# Substitutions in a minibinder for a Cucurbita NAC protein

An arginine stands in the middle of a short strand of the NAC transcription factor 25-like protein from Cucurbita, offering a partner both backbone hydrogen bonds and a positive charge. This protein is the target of a 67-residue minibinder. All structures and binding effects described here are computed, and however plausible, none has been measured.

Target sequence: MDSRNHSLLPVGVRFRPTDPQLLRYLNFKIHGLPYFKGAVLDGDLYGEMEPWEIWLRFGGIAGEHLYFFTKLKRSTNNSGRLSAHINRKVGLANGTWSGENSGSPIFATKTDKQIIGYCKCFRYENIQLPQHHGEWFMHEYSLHQDSIHQVVDSDYVLCRLSKHGRLKRKLPKNLELQQHSKKRITAPRSTIGQDIMSNMTIDQDFNL

Starting binder: SDILSLFEMDVPDDDDDDDDDDDDYITVHLTLNDDGEIDVDPSQLHSPRVRRRYEEVAEELLERFGQ

The two are predicted to dock like this:
Amino acid sequence: MDSRNHSLLPVGVRFRPTDPQLLRYLNFKIHGLPYFKGAVLDGDLYGEMEPWEIWLRFGGIAGEHLYFFTKLKRSTNNSGRLSAHINRKVGLANGTWSGENSGSPIFATKTDKQIIGYCKCFRYENIQLPQHHGEWFMHEYSLHQDSIHQVVDSDYVLCRLSKHGRLKRKLPKNLELQQHSKKRITAPRSTIGQDIMSNMTIDQDFNL
Amino acid sequence: SDILSLFEMDVPDDDDDDDDDDDDYITVHLTLNDDGEIDVDPSQLHSPRVRRRYEEVAEELLERFGQ
């Protein structure tokens, strides 16, 4: 039942949250508030399932994303207490989510520079499995915690899983009109750009 | 109301004056707000086909998620 949630959207409709909206989902999850249940699933991105097994089980489609609430897995330090070190092993074949730990800050609004959370990007690495090595990406969203605000006592994060090498899709017409308008073609004629769109070469984007 | 979710909706741009490209799509940005309503910037609904598709999608999203 849980593996079909994204397939229940109307044809041609995609869930495309902004980073602040994803943090709002995470905040609702942590506080037990109602949220959009079909869009973000419960899943373990740091567990025994391999990324391609997760992708298949939950109905991953090329060019789309899967979203999961996941709990971070902390190590125990020398004193036997939980440490700040996060274990990001995945699957049973010695794979890891590898990447920068600093994360990108997410701000509440364009004008309010209050940091409300972070996004960290990870790549699946396993040199023993070259067909999967570097083929999976995971974005880990976390809420900001500081001494000024209530510390949220939860290791929940929101993980976005994607497969490298999306299917090429045609550039939407309104985006092409925006690109045409950016060149400042101030001719007051029709804004219909079919001829321009048919002349555009759409690059295959395999570099997520 | 605050925005709970952002959706993108691709609509074939089948302009009555234009028949040269069946694969053309426009992308419409939709929101689900705290009041359980689907909102759209009306400047994006520039044809009757796009408007009708929006109304169908909004109804389906509210049925699925507008509890």
């Amino acid at each position: 039942m849980d593996s079909r949630n994204h397939s229940l959207l109307p044809v041609g409709v995609r869930f495309r949250p902004t980073d602040p909206q994803l943090l709002r989902y995470l905040n609702f999850k942590i506080h037990g508030l109602p949220y959009f249940k079909g869009a973000v699933l419960d899943g373990d991105l740091y567990g025994e399932m391999e990324p391609w097994e997760i992708w298949l089980r939950f109905g991953g489609i090329a060019g789309e994303h899967l979203y999961f609430f996941t709990k971070l897995k902390r190590s125990t330090n020398n004193s036997g207490r939980l440490s700040a070190h996060i274990n990001r092993k995945v699957g049973l074949a010695n794979g890891t989510w590898s990447g920068e730990n600093s994360g990108s800050p997410i701000f509440a609004t364009k004008t309010d520079k209050q940091i409300i959370g972070y996004c960290k990007c990870f790549r699946y690495e396993n040199i023993q499995l070259p067909q999967h090595h570097g083929e999976w990406f995971m974005h880990e969203y976390s809420l900001h915690q500081d001494s000024i605000h209530q510390v949220v006592d939860s290791d929940y994060v929101l993980c976005r899983l994607s497969k490298h090498g999306r299917l090429k899709r045609k550039l939407p017409k309104n985006l092409e009109l925006q690109q045409h308008s950016k060149k400042r073609i101030t001719a007051p004629r029709s804004t219909i750009g079919q001829d321009i769109m048919s002349n555009m070469t759409i690059d295959q984007d395999f570099n997520l | 109301s605050d925005i709970l979710s952002l959706f993108e909706m691709d609509v074939p741009d089948d302009d009555d004056d234009d028949d040269d490209d069946d694969d053309d799509y426009i992308t419409v940005h939709l929101t689900l707000n705290d009041d359980g309503e689907i909102d759209v910037d009306p400047s994006q609904l520039h044809s009757p086909r796009v408007r009708r598709r929006y109304e169908e999608v909004a109804e389906e999203l509210l049925e699925r998620f507008g509890q």

The arginine is target Arg14, and the binder's first strand pairs with the backbone around it, from Gly12 to Arg16. The binder's helix lies against target Leu8, Leu9 and Pro10, while its second strand reaches target Phe36 and the stretch from Pro172 to Asn174. Each mutant is made from the best design so far, and all substitutions are in the binder.

## p.Asp2Pro and p.Glu60Ile

Binder Asp2, in a loop, forms a salt bridge with target Arg24, and Glu60, in the helix, rests on target Pro10. With proline and isoleucine in their places, the mutant scores about level with the starting design, which is retained. The pose shifts, Pro2 finds no lasting partner, and Ile60 still meets Pro10. New contacts from binder Leu4 and Leu6 may offset the lost salt bridge.

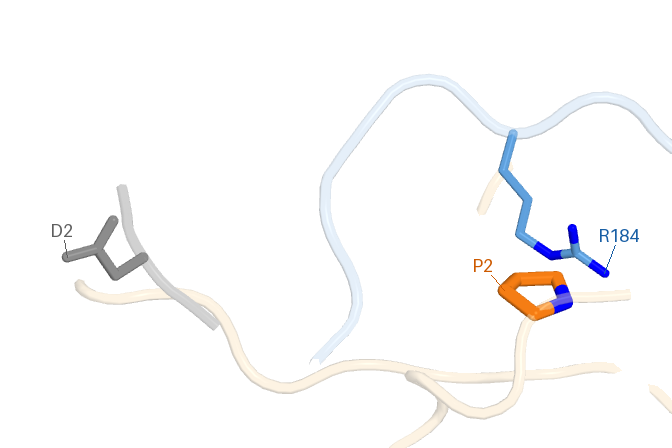
The p.Asp2Pro site, with the old binder laid onto the new pose, shows the old side chain in gray, the new in orange and target Arg184 in blue. In every panel, a dashed line is a polar contact in that particular model; the text counts only contacts that most of the models share.

## p.Asp13Gly and p.Asp22Pro

Both substitutions fall in the binder's long acidic loop, where Asp13 pairs with target Lys173 and Asp22 has no steady partner. Together they are predicted to stabilize the complex, and this mutant becomes the best design so far. Neither new residue holds on to the target, so direct contacts do not explain the gain. Flexible glycine and rigid proline may reshape the loop to suit the shifted pose, but their effects cannot be separated.

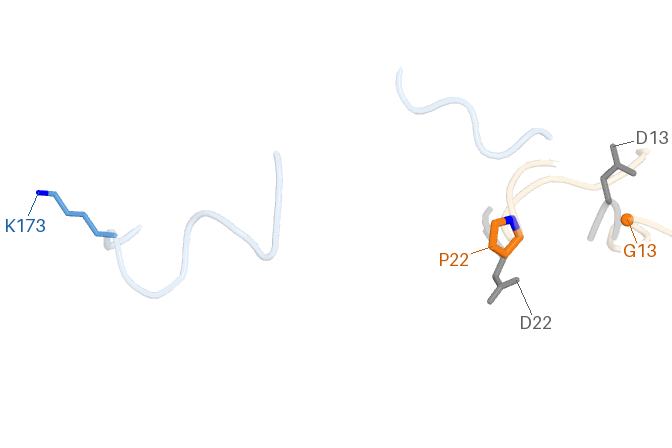
The p.Asp13Gly and p.Asp22Pro substitutions appear with target Lys173.

## p.Phe7His and p.Asp10Phe

In the first strand, Phe7 nestles among target Leu9, Val13, Phe15 and Phe36, while Asp10 bonds to the backbone of target Gly12 and pairs with Arg14. The mutant scores far below the best design so far and is discarded. It cannot be placed reliably on the target. A more polar ring in a hydrophobic patch, the loss of a complementary charge, or both could be responsible.

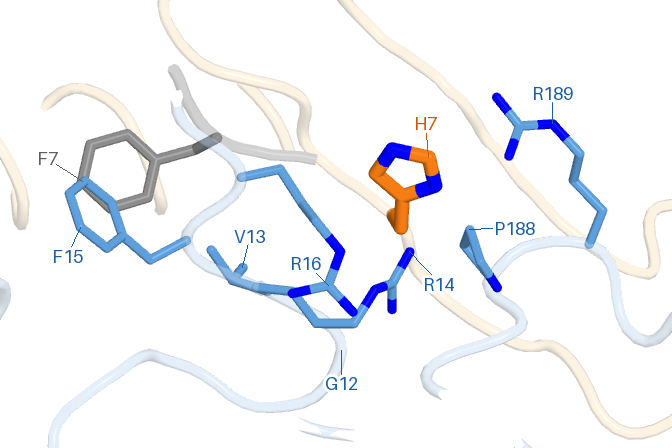
The p.Phe7His site is laid onto the earlier pose beside target Val13, Arg14 and Phe15.

## p.Leu32Phe

Leu32, in the second strand, only grazes target Phe36. Replacing it with phenylalanine is expected to reduce affinity greatly, so leucine stays. The new ring does pack against Phe36, but the binder moves and its Leu6 loses target Phe15 and Pro17. Fuller contact at one spot apparently costs a good fit elsewhere.

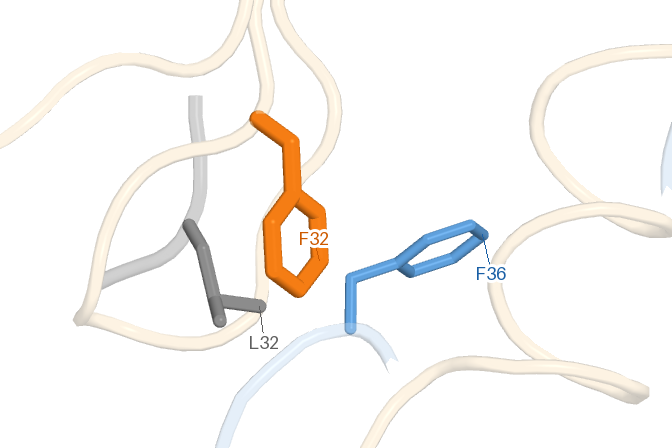
The p.Leu32Phe substitution is shown with target Phe36.

## p.Leu6Val and p.Glu8Ile

Both original residues pair with the target backbone from the first strand. Leu6 also touches target Phe15, Pro17 and Tyr25, while Glu8 forms a salt bridge with target Arg14 and lies against Arg16. The substitutions are predicted to destabilize the complex severely and are dropped. No dependable binding arrangement emerges. Removing an acid beside the arginines is a plausible cause, although valine may contribute.

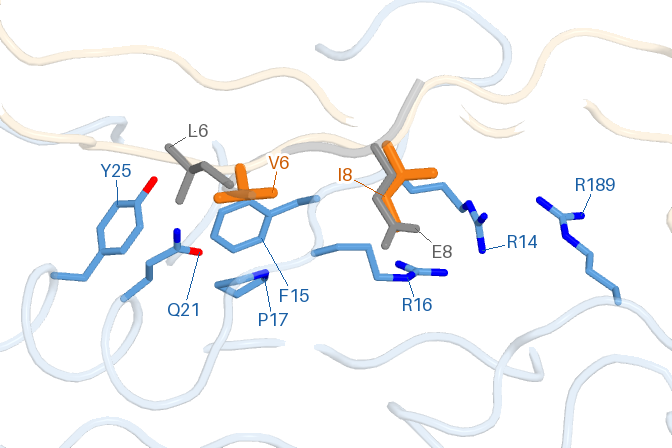
The p.Leu6Val and p.Glu8Ile sites appear with target Arg14, Phe15, Arg16, Pro17 and Tyr25.

## p.Met9Arg

Met9, in the first strand, lies against target Val13. With arginine here, the design scores far below its parent, and methionine is kept. The mutant's position on the target is uncertain. A charged group probably suits the nonpolar valine poorly, and nearby target arginines may repel it.

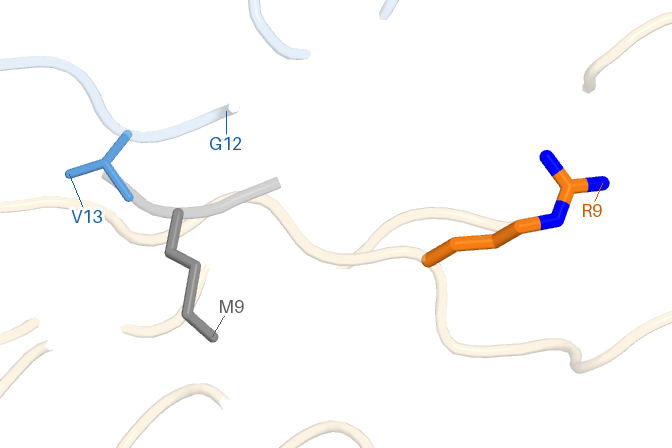
The p.Met9Arg mutant is laid onto the earlier pose near target Gly12 and Val13.

## p.Leu6Ile

Binder Leu6, which contacts target Phe15, Pro17 and Tyr25 and bonds to the Arg16 backbone, is exchanged for its isomer. The change is expected to reduce affinity and is not carried forward. Isoleucine keeps all the same partners in a shifted pose, so the contacts leave the decline unexplained.

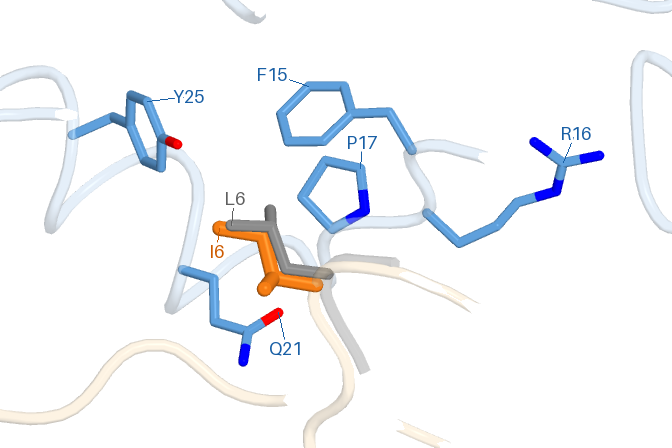
The p.Leu6Ile site, with the old binder laid onto the new pose, appears with target Phe15, Arg16, Pro17 and Tyr25.

## p.Glu8Asp

This substitution shortens binder Glu8, the partner of target Arg14 and Arg16, while preserving its charge. The mutant scores below the best design so far and is set aside. Asp8 keeps the backbone pairing and forms salt bridges with Arg14 and Arg16, yet binder Leu6 leaves target Phe15 and Pro17. The shorter acid may draw the strand out of position to reach its partners.

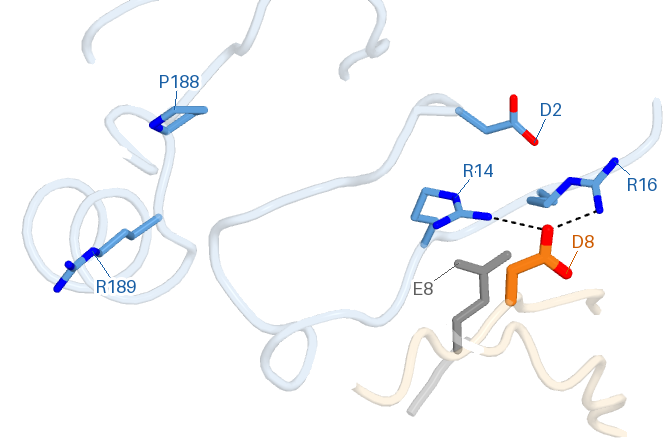
The p.Glu8Asp substitution is shown with target residues including Arg14 and Arg16.

## p.Glu8Tyr and p.Gln67Tyr

Tyrosine replaces both Glu8, which pairs with target Arg14, and the terminal Gln67, which brushes target Pro34. The pair is predicted to destabilize the complex greatly, and neither is retained. The modelled placement is too doubtful to assign contacts. Loss of the charge at position 8 is again a suspect, though it is not isolated here.

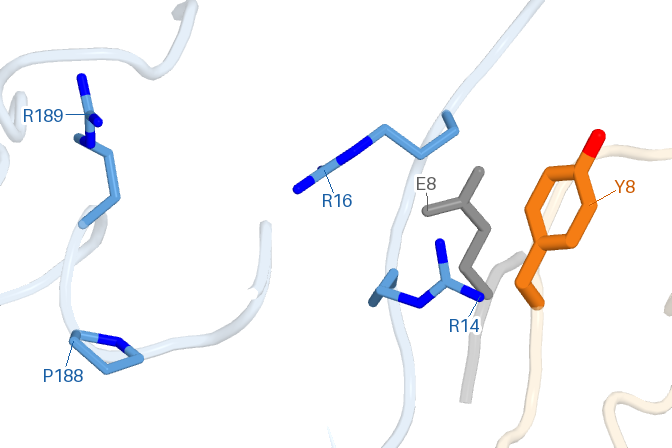
The p.Glu8Tyr site appears with target Arg14, Arg16, Pro188 and Arg189.

## p.Glu8Arg

Here the charge of binder Glu8, beside target Arg14 and Arg16, is reversed with no accompanying change. Affinity is expected to fall sharply, so glutamate remains. No convincing pose is found, consistent with repulsion between arginines. Taken with the milder penalty for aspartate, this suggests that the position needs negative charge first and sufficient reach second.

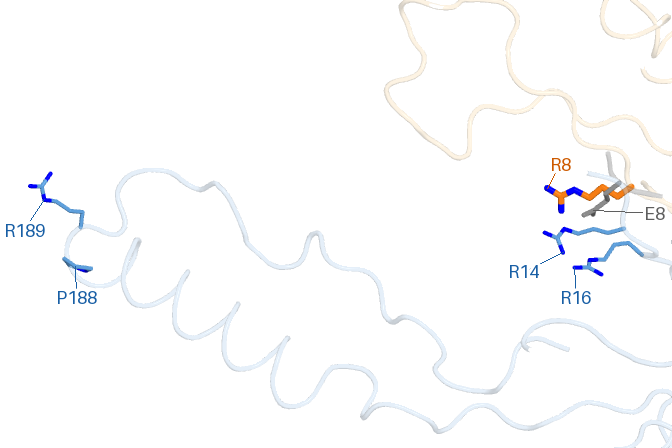
The p.Glu8Arg site appears with target Arg14, Arg16, Pro188 and Arg189.

## p.Phe7Trp and p.Met9Tyr

Larger aromatic groups replace Phe7, which sits in the hydrophobic patch around target Phe15, and Met9, which touches target Val13. The result scores far below the best design so far and is rejected. It has no trustworthy docked position. One or both rings may be too bulky to let the strands pair.

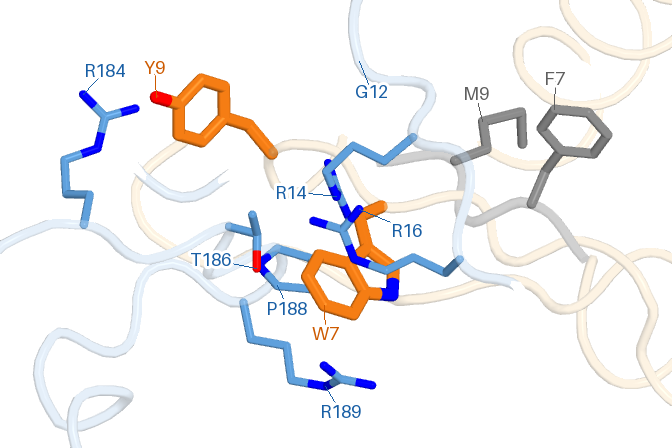
The p.Phe7Trp and p.Met9Tyr mutant is laid onto the earlier pose with target Gly12, Arg14 and Arg16.

## p.Tyr25Leu and p.Phe65His

Binder Tyr25, in the second strand, has no persistent contact at this stage, whereas Phe65, in the helix, meets target Leu9, Phe36, Lys37 and Gly38. These substitutions are predicted to destabilize the complex and are left behind. In the shifted pose, Leu25 is likewise unengaged, and His65 hydrogen-bonds to the backbone of target Leu8 and Lys37 but loses Leu9. Polar bonds may not repay the lost hydrophobic contact, although position 25 could also matter.

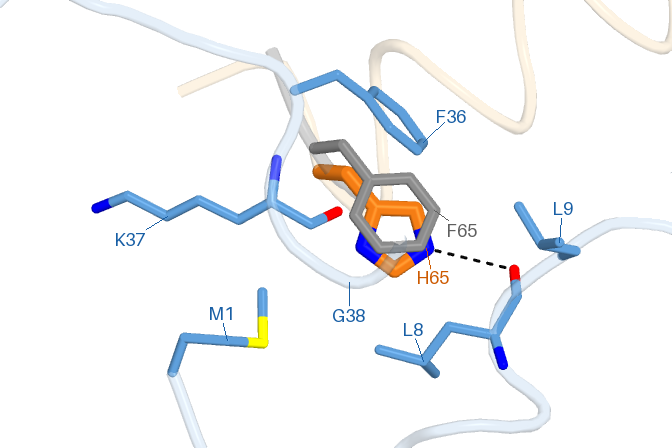
The p.Phe65His site, with the old binder laid onto the new pose, appears with target Leu8, Leu9, Phe36, Lys37 and Gly38.

## p.Asp10Gln and p.Glu60Ile

Two binder acids become neutral: Asp10, which forms a salt bridge with target Arg14, and Glu60, which leans on target Pro10. The mutant scores below its parent, and both acids stay. Gln10 keeps the backbone bond to target Gly12 but offers Arg14 only a hydrogen bond, and binder Glu8 also loses its salt bridge there. Ile60 still touches Pro10. Weaker charge pairing is a likely explanation, though neither substitution is tested alone.

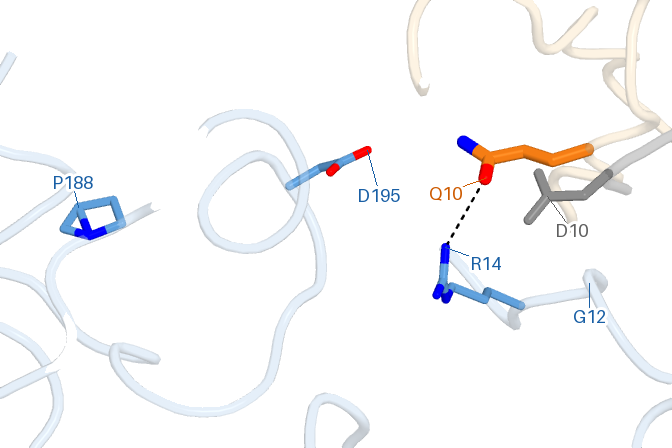
The p.Asp10Gln substitution is shown with target residues including Gly12 and Arg14.

## p.Leu6Thr

A smaller, polar residue replaces binder Leu6, whose side chain lies against target Phe15, Pro17 and Tyr25. This substitution is expected to enhance affinity greatly, and the mutant becomes the best design so far.

Thr6 gives up that packing, keeps its backbone pairing with target Arg16, and adds a hydrogen bond from its backbone to target Gln21. As the pose shifts, binder Leu4 bonds to target Tyr25, binder Ser5 meets target Phe36, and binder Tyr25 reaches target Leu171, although binder Phe7 leaves target Leu9. Isoleucine is also branched near the backbone and brings no benefit, so threonine's smaller size or polarity probably lets the whole binder settle differently.

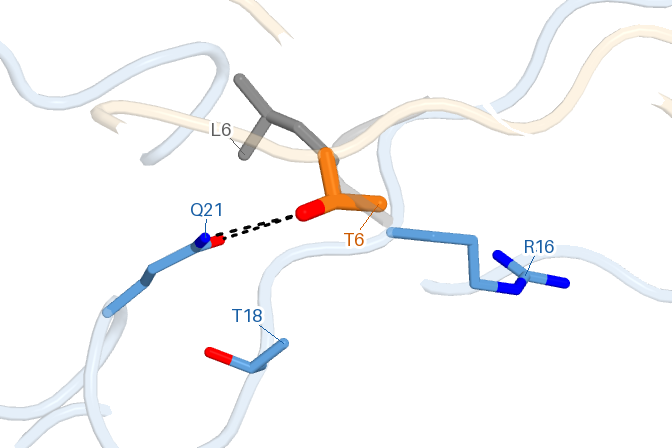
The p.Leu6Thr site, with the old binder laid onto the new pose, appears with target Arg16, Thr18 and Gln21.

## p.Leu32Lys

Binder Leu32 now rests against target Phe36. Lysine in its place is predicted to destabilize the complex and is not adopted. Lys32 makes no sustained contact, and binder Leu30 meets Phe36 instead as the pose moves. Since phenylalanine also fares poorly, the position seems to favor a nonpolar side chain of moderate size.

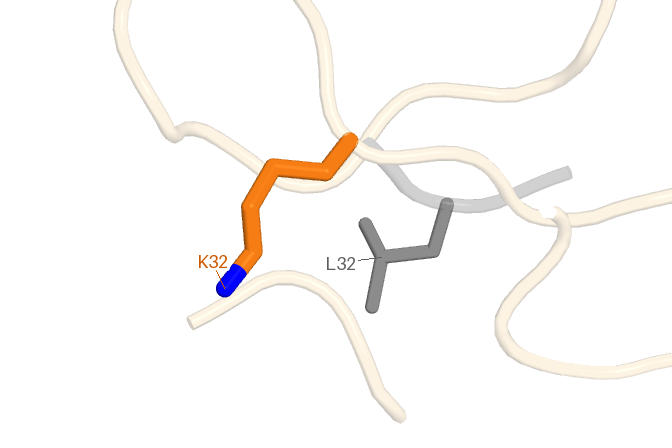
The p.Leu32Lys site is shown with the old binder laid onto the new pose and no target residue near enough to draw.

## p.Asp19Pro and p.Thr27Ile

Asp19, in the acidic loop, has no regular partner, while Thr27, in the second strand, touches target Pro172 and bonds through its backbone to Asn174. Predicted affinity is essentially unchanged, and the best design so far stands. Pro19 remains free, and Ile27 reproduces threonine's contacts, which suggests that they do not need the hydroxyl group.

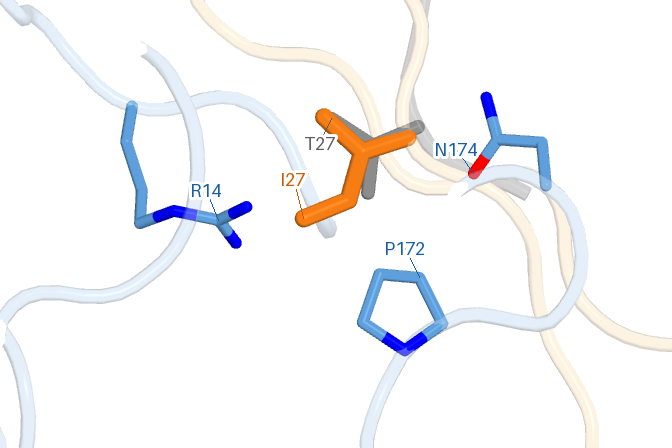
The p.Thr27Ile substitution is shown with target Arg14, Pro172 and Asn174.

## p.Asp24Asn and p.Phe65Trp

Loop residue Asp24 forms salt bridges with target Lys170 and Lys173, and binder Phe65 contacts target Leu9, Phe36 and Gly38. The mutant scores far below the best design so far and is discarded. Asn24 lets go of the lysines, Trp65 retains only Phe36, and binder Asp10 loses its salt bridge to target Arg169 in the altered pose. Lost charge, added bulk or both may account for the result.

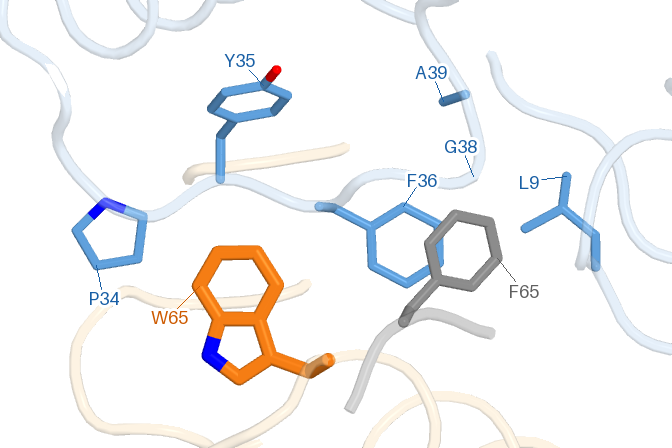
The p.Phe65Trp substitution is shown with target residues including Leu9, Phe36 and Gly38.

## The resulting design: p.Leu6Thr, p.Asp13Gly and p.Asp22Pro

The best design overall carries these three substitutions. It scores far above the starting binder, and its interface is predicted with confidence.

Final binder: SDILSTFEMDVPGDDDDDDDDPDDYITVHLTLNDDGEIDVDPSQLHSPRVRRRYEEVAEELLERFGQ

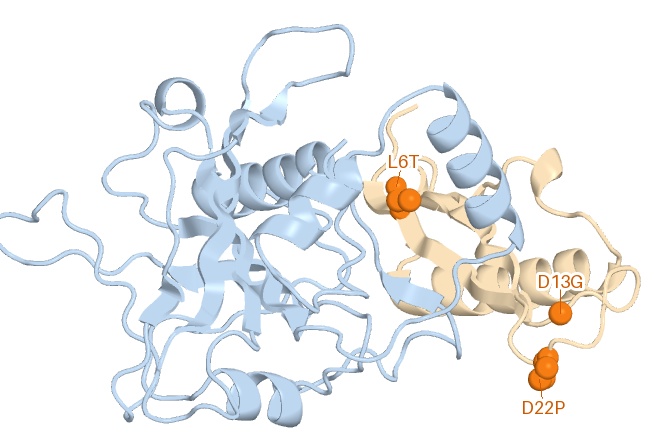
The whole final complex shows the target in pale blue, the binder in pale orange and the side chains that differ from the start as orange spheres.

## What this target wants from a binder

The predictions favor a binder strand paired with target Gly12 to Arg16, with alternating side-chain chemistry. Binder Glu8 and Asp10 supply negative charge to target Arg14 and its neighboring arginines, while Phe7 and Met9 cover the hydrophobic surface around target Val13. At binder position 6, small, polar threonine is preferred to leucine or isoleucine.

Around this strand, the favored design places Leu32 and Phe65 against target Phe36, and Asp24 near target Lys170 and Lys173. Binder Tyr25 and Thr27 line the stretch around target Pro172, and Gly13 and Pro22 are favored as a pair in the loop. Binder positions 2, 19, 27 and 60 appear more tolerant, though they are tested only in pairs.

The predictions argue against shortening or reversing the acid at position 8, putting positive charge at 9 or 32, and enlarging 32. Paired substitutions also caution against neutralizing the interface acids or placing bulkier or more polar rings at 7 and 65. An added local contact is worth keeping only if the rest of the modelled interface still fits.